The target was a JAB domain-containing protein from Paenibacillus, possibly a single domain of the full protein. Its binding site ran along a helix and into neighboring loops and strands rich in aromatic side chains.

Target sequence: MSLSLSYPNNEARTSITKAAYSMLLDYCGSILPNEACGVLAREKERHSIDIILPIRNIHPHPSDSFYFDPEEWTAACFSMEKNRQQLVGFFHSHPNTAAIPSNRDGEGFHFHSGFQYWIISLTDPSAPVVQPYRHQDGVFMPAQLVFA

Starting minibinder, 76 residues: MIEEYKRLLFEYFKKMVKKLLKEIRIGVSFNGGGDPEKEFEKAKKFLVKLMVEEMKIKLGPEFDEEIEKFAKELLQ

Here is the predicted structure of the unmutated complex.
């Protein structure tokens, strides 16, 4: 029996340093009114996300959609390998909607269970909402954000 | 030996490129609404360009032919 009166067993924790968290929010805010996007990474010998790698959003309608610039994504991958950094996941922001994956997020992507997907809602830029997700078998599973 | 060290480094770069191609495909697949294979081919061309530049710097001109052959094989 997998039913529980406590939090679901699939709610995991993910950790980020305060410096990286501040950089993430500053970057996402600096891109308003458009969606920001990019990469979450860590140094290989660390547990916490401590590196944010912004990627230009080149979607033709950037206020409500994002599209990674393929060259900046490629450069980020190359940089992480050169610097012994590990890809942890991806982020994008929602300037006007909640930190909830859209139907498009669930339909169009080849998701891998080893990566995290963070959504940052800036409907109130003075009080951002940051929600990490893991993706498992077509379902976004919320994870609890903790600070290192 | 310097030449032996550069041989090992060249093999390391080749392994790195193959690993990075897999990672690039992951990020390209997040770009819903596009043609993922077309976007992957563009990203692959750019990665190969970055790697050729890095390899030529690190390995020196005696590796230029082998680097270009490897690049050509990847882009065929």
């Amino acid at each position: 029996m997998s039913l529980s009166l406590s939090y679901p067993n699939n709610e995991a924790r993910t950790s980020i340093t305060k410096a990286a968290y501040s950089m993430l929010l500053d970057y996402c805010g600096s891109i308003l009114p458009n969606e920001a996007c990019g990469v979450l990474a860590r140094e290989k010998e660390r547990h916490s996300i401590d590196i944010i790698l912004p990627i230009r959003n080149i979607h033709p309608h950037p206020s409500d959609s994002f599209y990674f610039d393929p060259e900046e994504w490629t450069a980020a991958c190359f940089s992480m390998e050169k610097n012994r950094q590990q890809l942890v996941g991806f982020f994008h922001s929602h300037p006007n909607t909640a930190a909830i994956p859209s139907n498009r997020d669930g339909e169009g992507f080849h998701f891998h269970s080893g990566f995290q997907y963070w959504i940052i809602s800036l409907t109130d830029p003075s009080a951002p909402v940051v929600q990490p997700y893991r993706h498992q078998d077509g379902v976004f599973m919320p994870a609890q954000l903790v600070f290192a | 030996m310097i030449e032996e060290y550069k041989r090992l480094l060249f093999e390391y770069f080749k392994k790195m490129v193959k690993k990075l191609l897999k990672e690039i495909r992951i990020g390209v697949s997040f770009n819903g609404g596009g043609d993922p294979e077309k976007e992957f081919e563009k990203a692959k061309k750019f990665l190969v360009k970055l790697m050729v530049e890095e390899m030529k710097i690190k390995l020196g001109p005696e590796f230029d032919e082998e680097i270009e052959k490897f690049a050509k094989e990847l882009l065929q």

The target's helix presented Trp73, Thr74, Cys77 and Phe78, flanked by the charged Glu71, Glu81 and Lys82. Nearby lay its Tyr67 and Phe68, and an aromatic cluster around Phe90 and Phe111. The binder met this surface with its first two helices.

All structures and binding outcomes here were computed, not measured in the lab. Each candidate was compared with the parent sequence, the best design up to that point. Changes always refer to binder residues, and the partners they touched belong to the target.

## Candidate 1: L50F, E54T

In the second helix, Leu50 and Glu54 both rested on Phe78, and Glu54 formed a salt bridge with Lys82. Replacing them was computed to be unfavorable. The binder could not be placed reliably, so lost charge pairing and crowding at Phe78 were only possible causes.

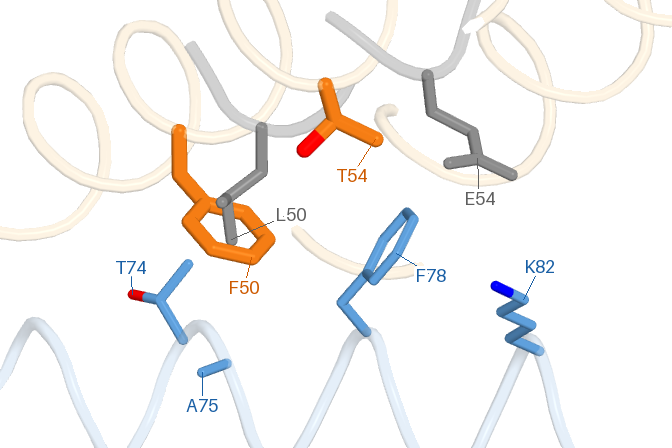
L50F and E54T near target Phe78 and Lys82, with old side chains gray, new ones orange and target residues blue. These views use one predicted model apiece and draw its polar contacts as dashes; the text counts only contacts that most of the models share.

## Candidate 2: F30I, M51G

Phe30, in the first helix, lay among Phe68, Phe90, Phe109, Phe111 and Tyr117, while Met51, in the second, touched Phe78. Computed binding went up sharply, and this became the parent sequence.

Ile30 kept Phe68 and Phe90, and Gly51 only grazed Phe78. Reduced contact does not itself explain a gain. Smaller side chains may have let the helices settle better, but neither change was tested alone.

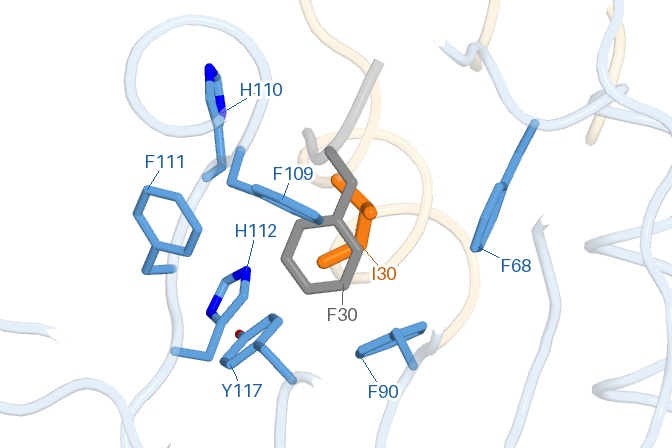
F30I among target Phe68, Phe90, Phe109, Phe111 and Tyr117.

## Candidate 3: V28K, L47A

Val28 brushed Trp73 from the first helix, and Leu47 leaned on Thr74 from the second. The pair of changes was predicted to diminish binding. Lys28 found no lasting partner, Ala47 hardly reached Thr74, and binder Leu20 and Ile26 lost Glu81 and His112, respectively. Alanine may have been too short to support the packing.

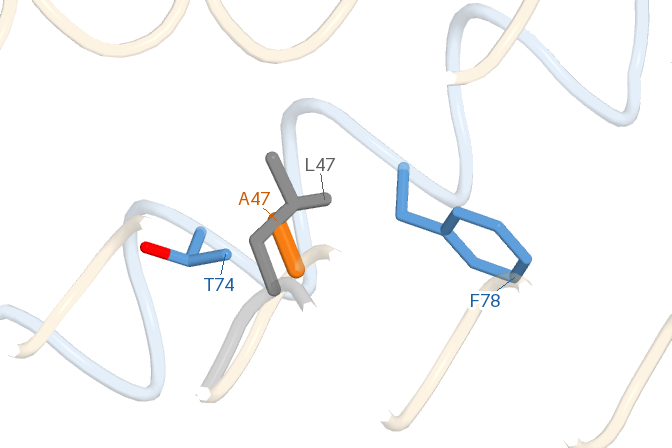
L47A beside target Thr74 and Phe78.

## Candidate 4: K19M, E23K, E39I, A43L

In the first helix, Lys19 formed a salt bridge with Glu81, and Glu23 sat near that same negative charge. In the second, Glu39 touched Tyr67, and Ala43 skimmed Pro70 and Thr74. The set was predicted to be strongly deleterious, and no dependable complex emerged. Methionine cannot make a salt bridge, and leucine may have overfilled alanine's space.

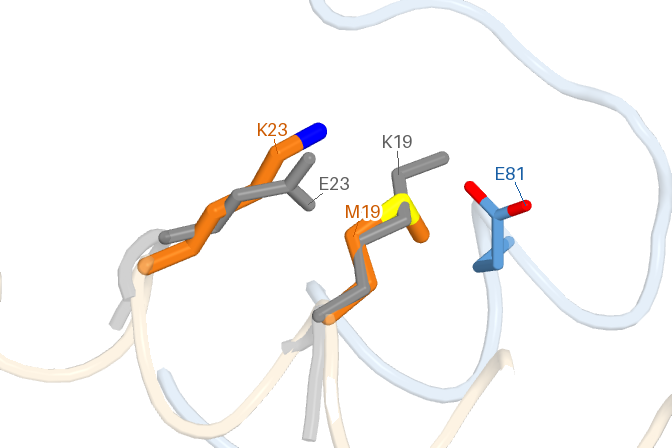
K19M and E23K near target Glu81.

## Candidate 5: M16L, K19E, V28A, N31Q

Along the first helix, Met16 touched Phe78 and Glu81, Lys19 paired with Glu81, and Val28 grazed Trp73. Asn31 lay against Tyr67 and Phe68, hydrogen bonding to the latter's backbone. Computed binding went down steeply. The binder's position was uncertain, though repulsion between its new Glu19 and the target's Glu81 was a plausible contributor.

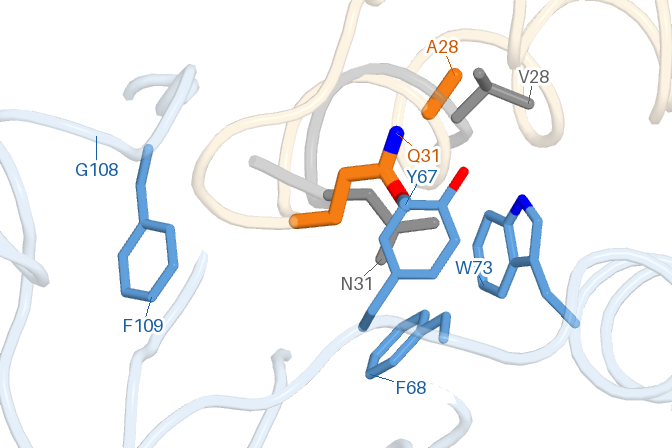
N31Q and V28A with target Tyr67, Phe68 and Trp73.

## Candidate 6: E23I, N31V, G33Y, G34P

Glu23 faced the like-charged Glu81, and Asn31 bonded to the Phe68 backbone. Gly33 and Gly34, in the loop between the helices, scarcely met Tyr67. These changes were predicted to boost binding greatly, and all were carried forward.

Ile23 settled on Trp73, Val31 lay against Tyr67 and Phe68, and Tyr33 and Pro34 both engaged Tyr67. Tyr33 now supplied the hydrogen bond to the Phe68 backbone. Less repulsion, added nonpolar packing and a stiffer loop may together have outweighed losses elsewhere, including binder Ile30's contact with Phe68.

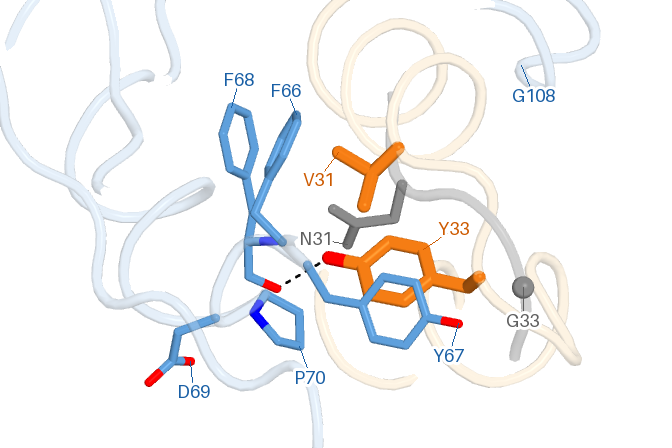
N31V and G33Y beside target Tyr67 and Phe68.

## Candidate 7: L8E, S29D, F46K

In the first helix, Leu8 had no stable partner and Ser29 touched His110. In the second, Phe46 lay on Glu71 and Thr74. The combination was computed to be favorable and became the parent sequence.

Glu8 stayed off the interface, Asp29 made a backbone-to-backbone hydrogen bond with His110, and Lys46 kept phenylalanine's partners. Binder Tyr33 and Ala43 gained packing on Phe68 and Pro70, respectively. Lysine plausibly suited the acidic Glu71, although no salt bridge appeared.

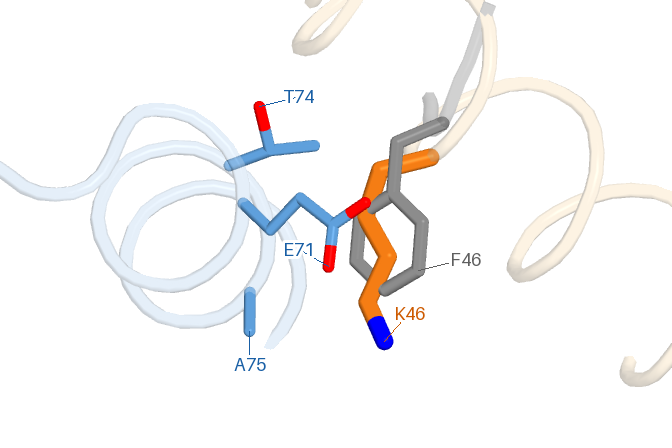
F46K next to target Glu71, Thr74 and Ala75.

## Candidate 8: L20F, D29E, K42R

Leu20, in the first helix, nestled against Cys77, Phe78 and Glu81. Asp29 bonded to His110, and the second helix's Lys42 touched Pro70. The result was predicted to be highly deleterious.

Phe20 lost Cys77, and Glu29 exchanged the backbone bond for contact with Phe111. Arg42 gained a salt bridge with Glu71, but binder Lys19 lost its own and Ile23 left Trp73. The bulkier ring may have pushed the first helix away.

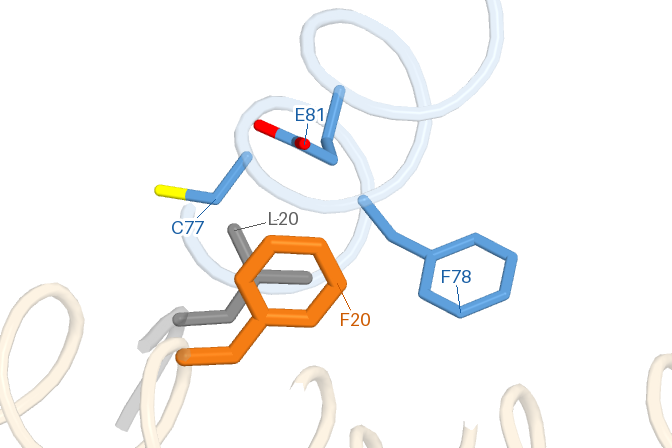
L20F against target Cys77, Phe78 and Glu81.

## Candidate 9: K19R, E39R, K46V

Lys19 paired with Glu81 while sitting near the target's Lys44, Glu39 grazed Pro70, and Lys46 covered Glu71 and Thr74. Computed binding went down. Arg19 kept the salt bridge, Arg39 remained peripheral and Val46 kept the same partners, so the contacts offered no clear explanation.

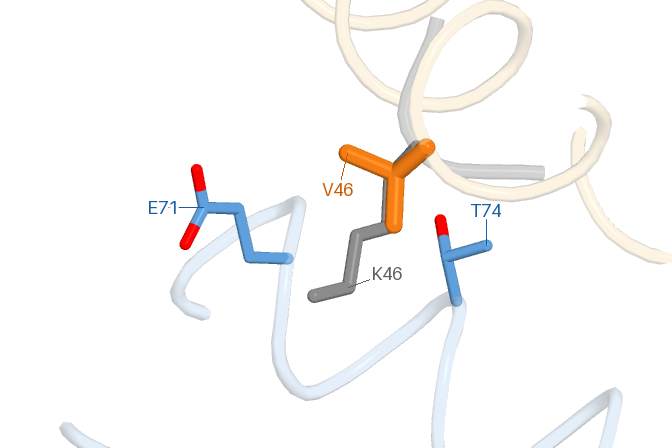
K46V beside target Glu71 and Thr74.

## Candidate 10: I24R, A43I

Ile24, in the first helix, pressed on Thr74 and Cys77, with its backbone hydrogen bonded to Trp73. Ala43 touched Pro70, with its backbone bonded to Thr74. The changes were computed to be very unfavorable.

The binder shifted, bringing Arg24 to Pro70 and leaving Ile43 without a steady partner. This closely packed spot probably could not accommodate the added bulk, the charge or both.

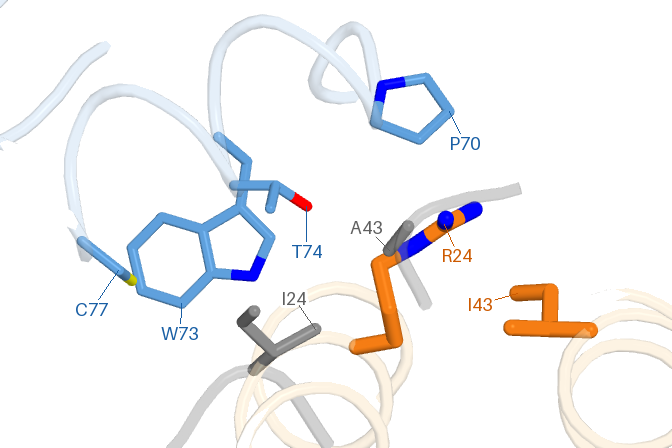
I24R and A43I with target Pro70, Trp73, Thr74 and Cys77.

## Candidate 11: I24V, Y33L, E54M

Ile24 met Thr74 and Cys77, Tyr33 held Tyr67 and Phe68, and Glu54 engaged Phe78 and Lys82. This set was predicted to diminish binding greatly. Val24 lost Thr74, Leu33 kept only Tyr67, and Met54 had no lasting contact. Each change removed a potentially useful group: a methyl, a hydrogen-bonding phenol or a carboxylate.

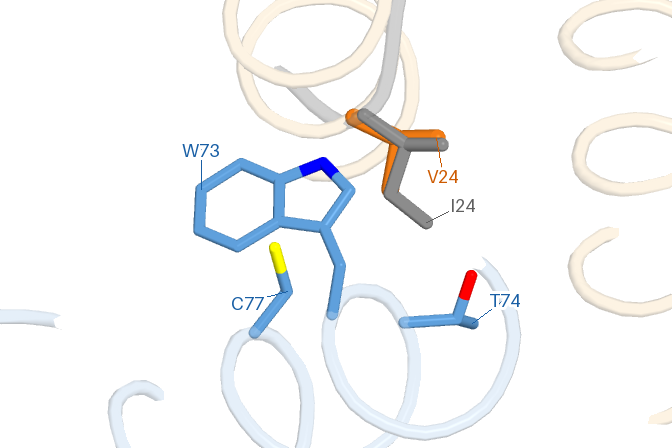
I24V near target Trp73, Thr74 and Cys77.

## Candidate 12: I23L, E39R, L50A

Ile23 rested on Trp73, Glu39 skimmed Pro70, and Leu50 spanned Ala75 and Phe78. Computed binding fell sharply. Leu23 touched Cys77 instead of Trp73, Arg39 stayed marginal, and Ala50 lost Ala75. Binder Lys46 gained a salt bridge with Glu71, which apparently could not offset poorer packing along both helices.

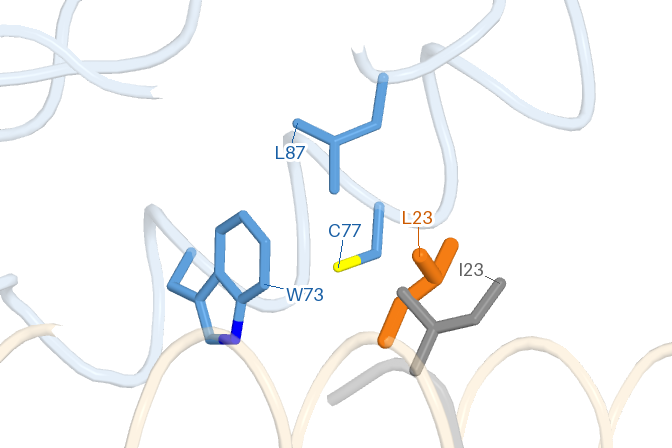
I23L with target Trp73, Cys77 and Leu87.

## Candidate 13: M16Y, D29N, Y33G

Met16 lay on Phe78 and Glu81, Asp29 bonded to the His110 backbone, and Tyr33 engaged Tyr67 and Phe68. The candidate was predicted to be strongly deleterious, with no trustworthy placement. Glycine removed the ring and hydroxyl of Tyr33, a likely cost that could not be separated from the other changes.

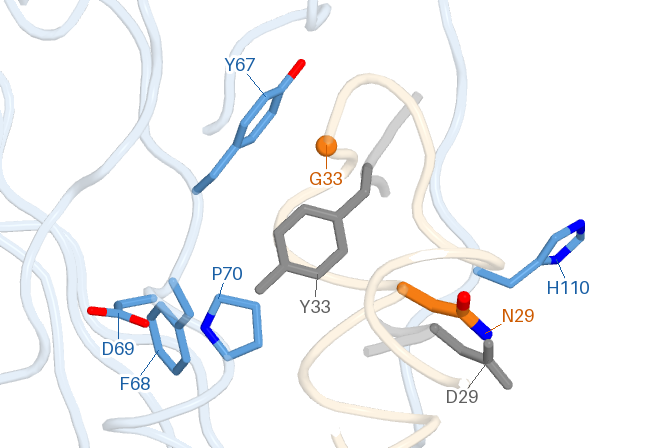
Y33G and D29N near target Tyr67, Phe68 and His110.

## Candidate 14: K19E, L20F, I24V, L50F

These positions all faced the target's helix: Lys19 at Glu81, Leu20 and Ile24 around Cys77, and Leu50 at Ala75 and Phe78. Changing them was computed to be highly unfavorable. No reliable arrangement was found, but charge reversal and larger rings crowding Phe78 were reasonable suspects.

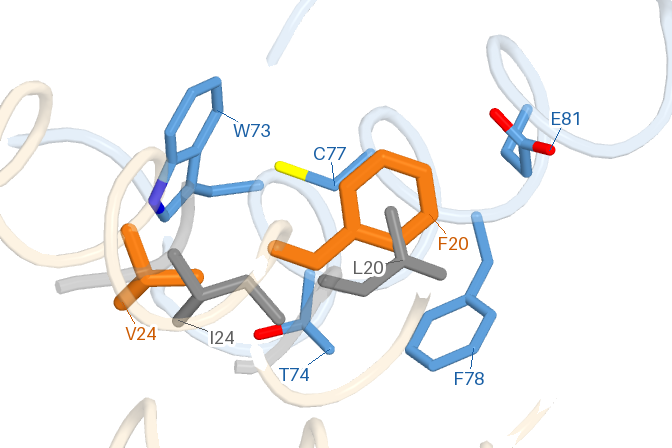
L20F and I24V along target Trp73, Thr74, Cys77, Phe78 and Glu81.

## Candidate 15: K19N, G27M, A43L, G51I

Lys19 paired with Glu81, Ala43 sat against Pro70 and Thr74, and Gly27 and Gly51 lightly touched Trp73 and Phe78, respectively. Computed binding dropped steeply, and the binding geometry was unresolved. Enlarging small residues may have held the helices off the target, while asparagine offered no charge for the salt bridge.

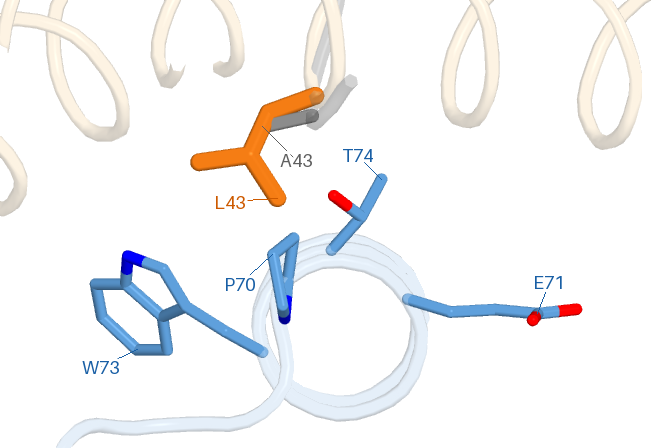
A43L beside target Pro70, Glu71, Trp73 and Thr74.

## Candidate 16: Y12F, V31L, L47H, L50K

Tyr12 grazed Glu81 from the first helix, and Val31 met Tyr67 and Phe68. Leu47 covered Thr74, and Leu50 covered Ala75 and Phe78. The changes were predicted to diminish binding severely. With no credible complex to inspect, one inference was that polar side chains suited the leucines' largely nonpolar patch poorly.

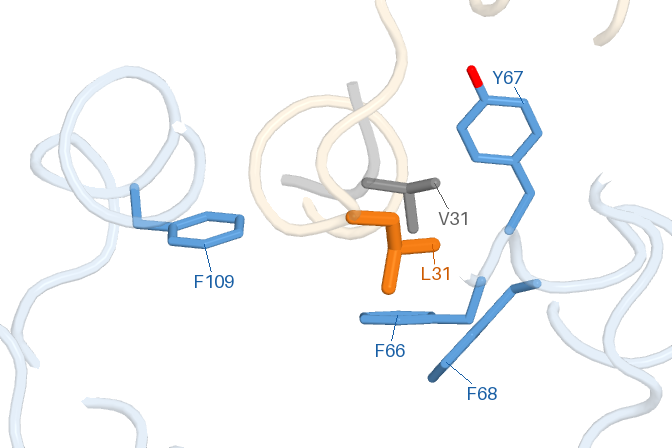
V31L with target Phe66, Tyr67, Phe68 and Phe109.

## Candidate 17: V31R, L47Y

Val31 sat against Tyr67 and Phe68, and Leu47 against Thr74. This pair was computed to be very unfavorable, and the binder had no well-defined position. Both replacements were larger and more polar, so either could have disrupted a snug fit.

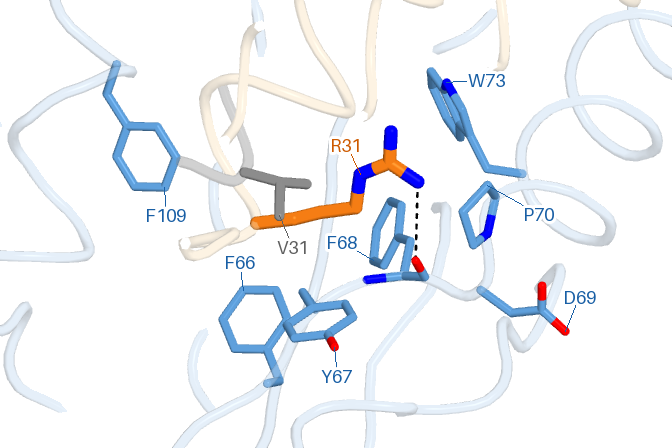
V31R among target Tyr67, Phe68, Trp73 and Phe109.

## Candidate 18: L20M, I30L, V31N, K42Q

Leu20 touched Cys77, Phe78 and Glu81, while Ile30 lay among Phe90, Phe111 and Phe115. Val31 met Tyr67 and Phe68, and Lys42 met Pro70. Computed binding went down by a wide margin.

Met20 kept its partners, Asn31 regained the bond to the Phe68 backbone, and Gln42 added Glu71. Leu30 traded Phe111 and Phe115 for Phe109 and His112, while binder Met16 and Tyr33 lost packing on Phe78 and Phe68, respectively. Side-chain shape may have mattered more than the restored hydrogen bond.

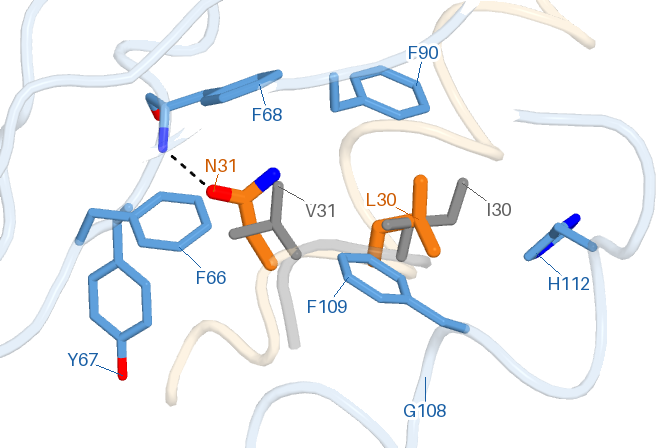
I30L and V31N with target Tyr67, Phe68, Phe90, Phe109 and His112.

## The resulting design

Candidate 7 was the best overall, with predicted binding far above the start and a confidently modelled interface. It carried L8E, E23I, S29D, F30I, N31V, G33Y, G34P, F46K and M51G.

Final sequence: MIEEYKRELFEYFKKMVKKLLKIIRIGVDIVGYPDPEKEFEKAKKKLVKLGVEEMKIKLGPEFDEEIEKFAKELLQ

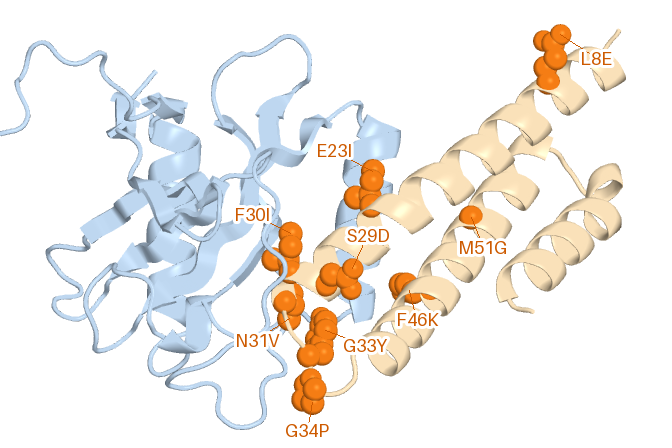
The whole final complex, with the target pale blue, the binder pale orange and side chains that differ from the start as orange spheres.

## What this target wants

Because changes came in groups, preferences at single positions remain inferences. The predictions favored medium-sized nonpolar side chains along the target's helix: binder Met16, Leu20 and Leu50 around Phe78, Ile23 on Trp73, and Ile24 and Leu47 at Thr74. Beyond that helix, they favored binder Ile30 in the Phe90 cluster, Asp29 with its backbone bonded to His110, and Val31, Tyr33 and Pro34 around Tyr67, with Tyr33 also bonding to the Phe68 backbone.

At the edges, they favored complementary charges: binder Lys19 with Glu81, Glu54 with Lys82, and possibly Lys46 near Glu71. Binder positions 27, 43 and 51 appeared best kept small.

The predictions disfavored combinations that placed aromatic rings at binder positions 20, 47 or 50, shortened Ile24, Leu47 or Leu50, or removed Tyr33. The same held for those that put charges into the nonpolar patch or an acid opposite the target's Glu81.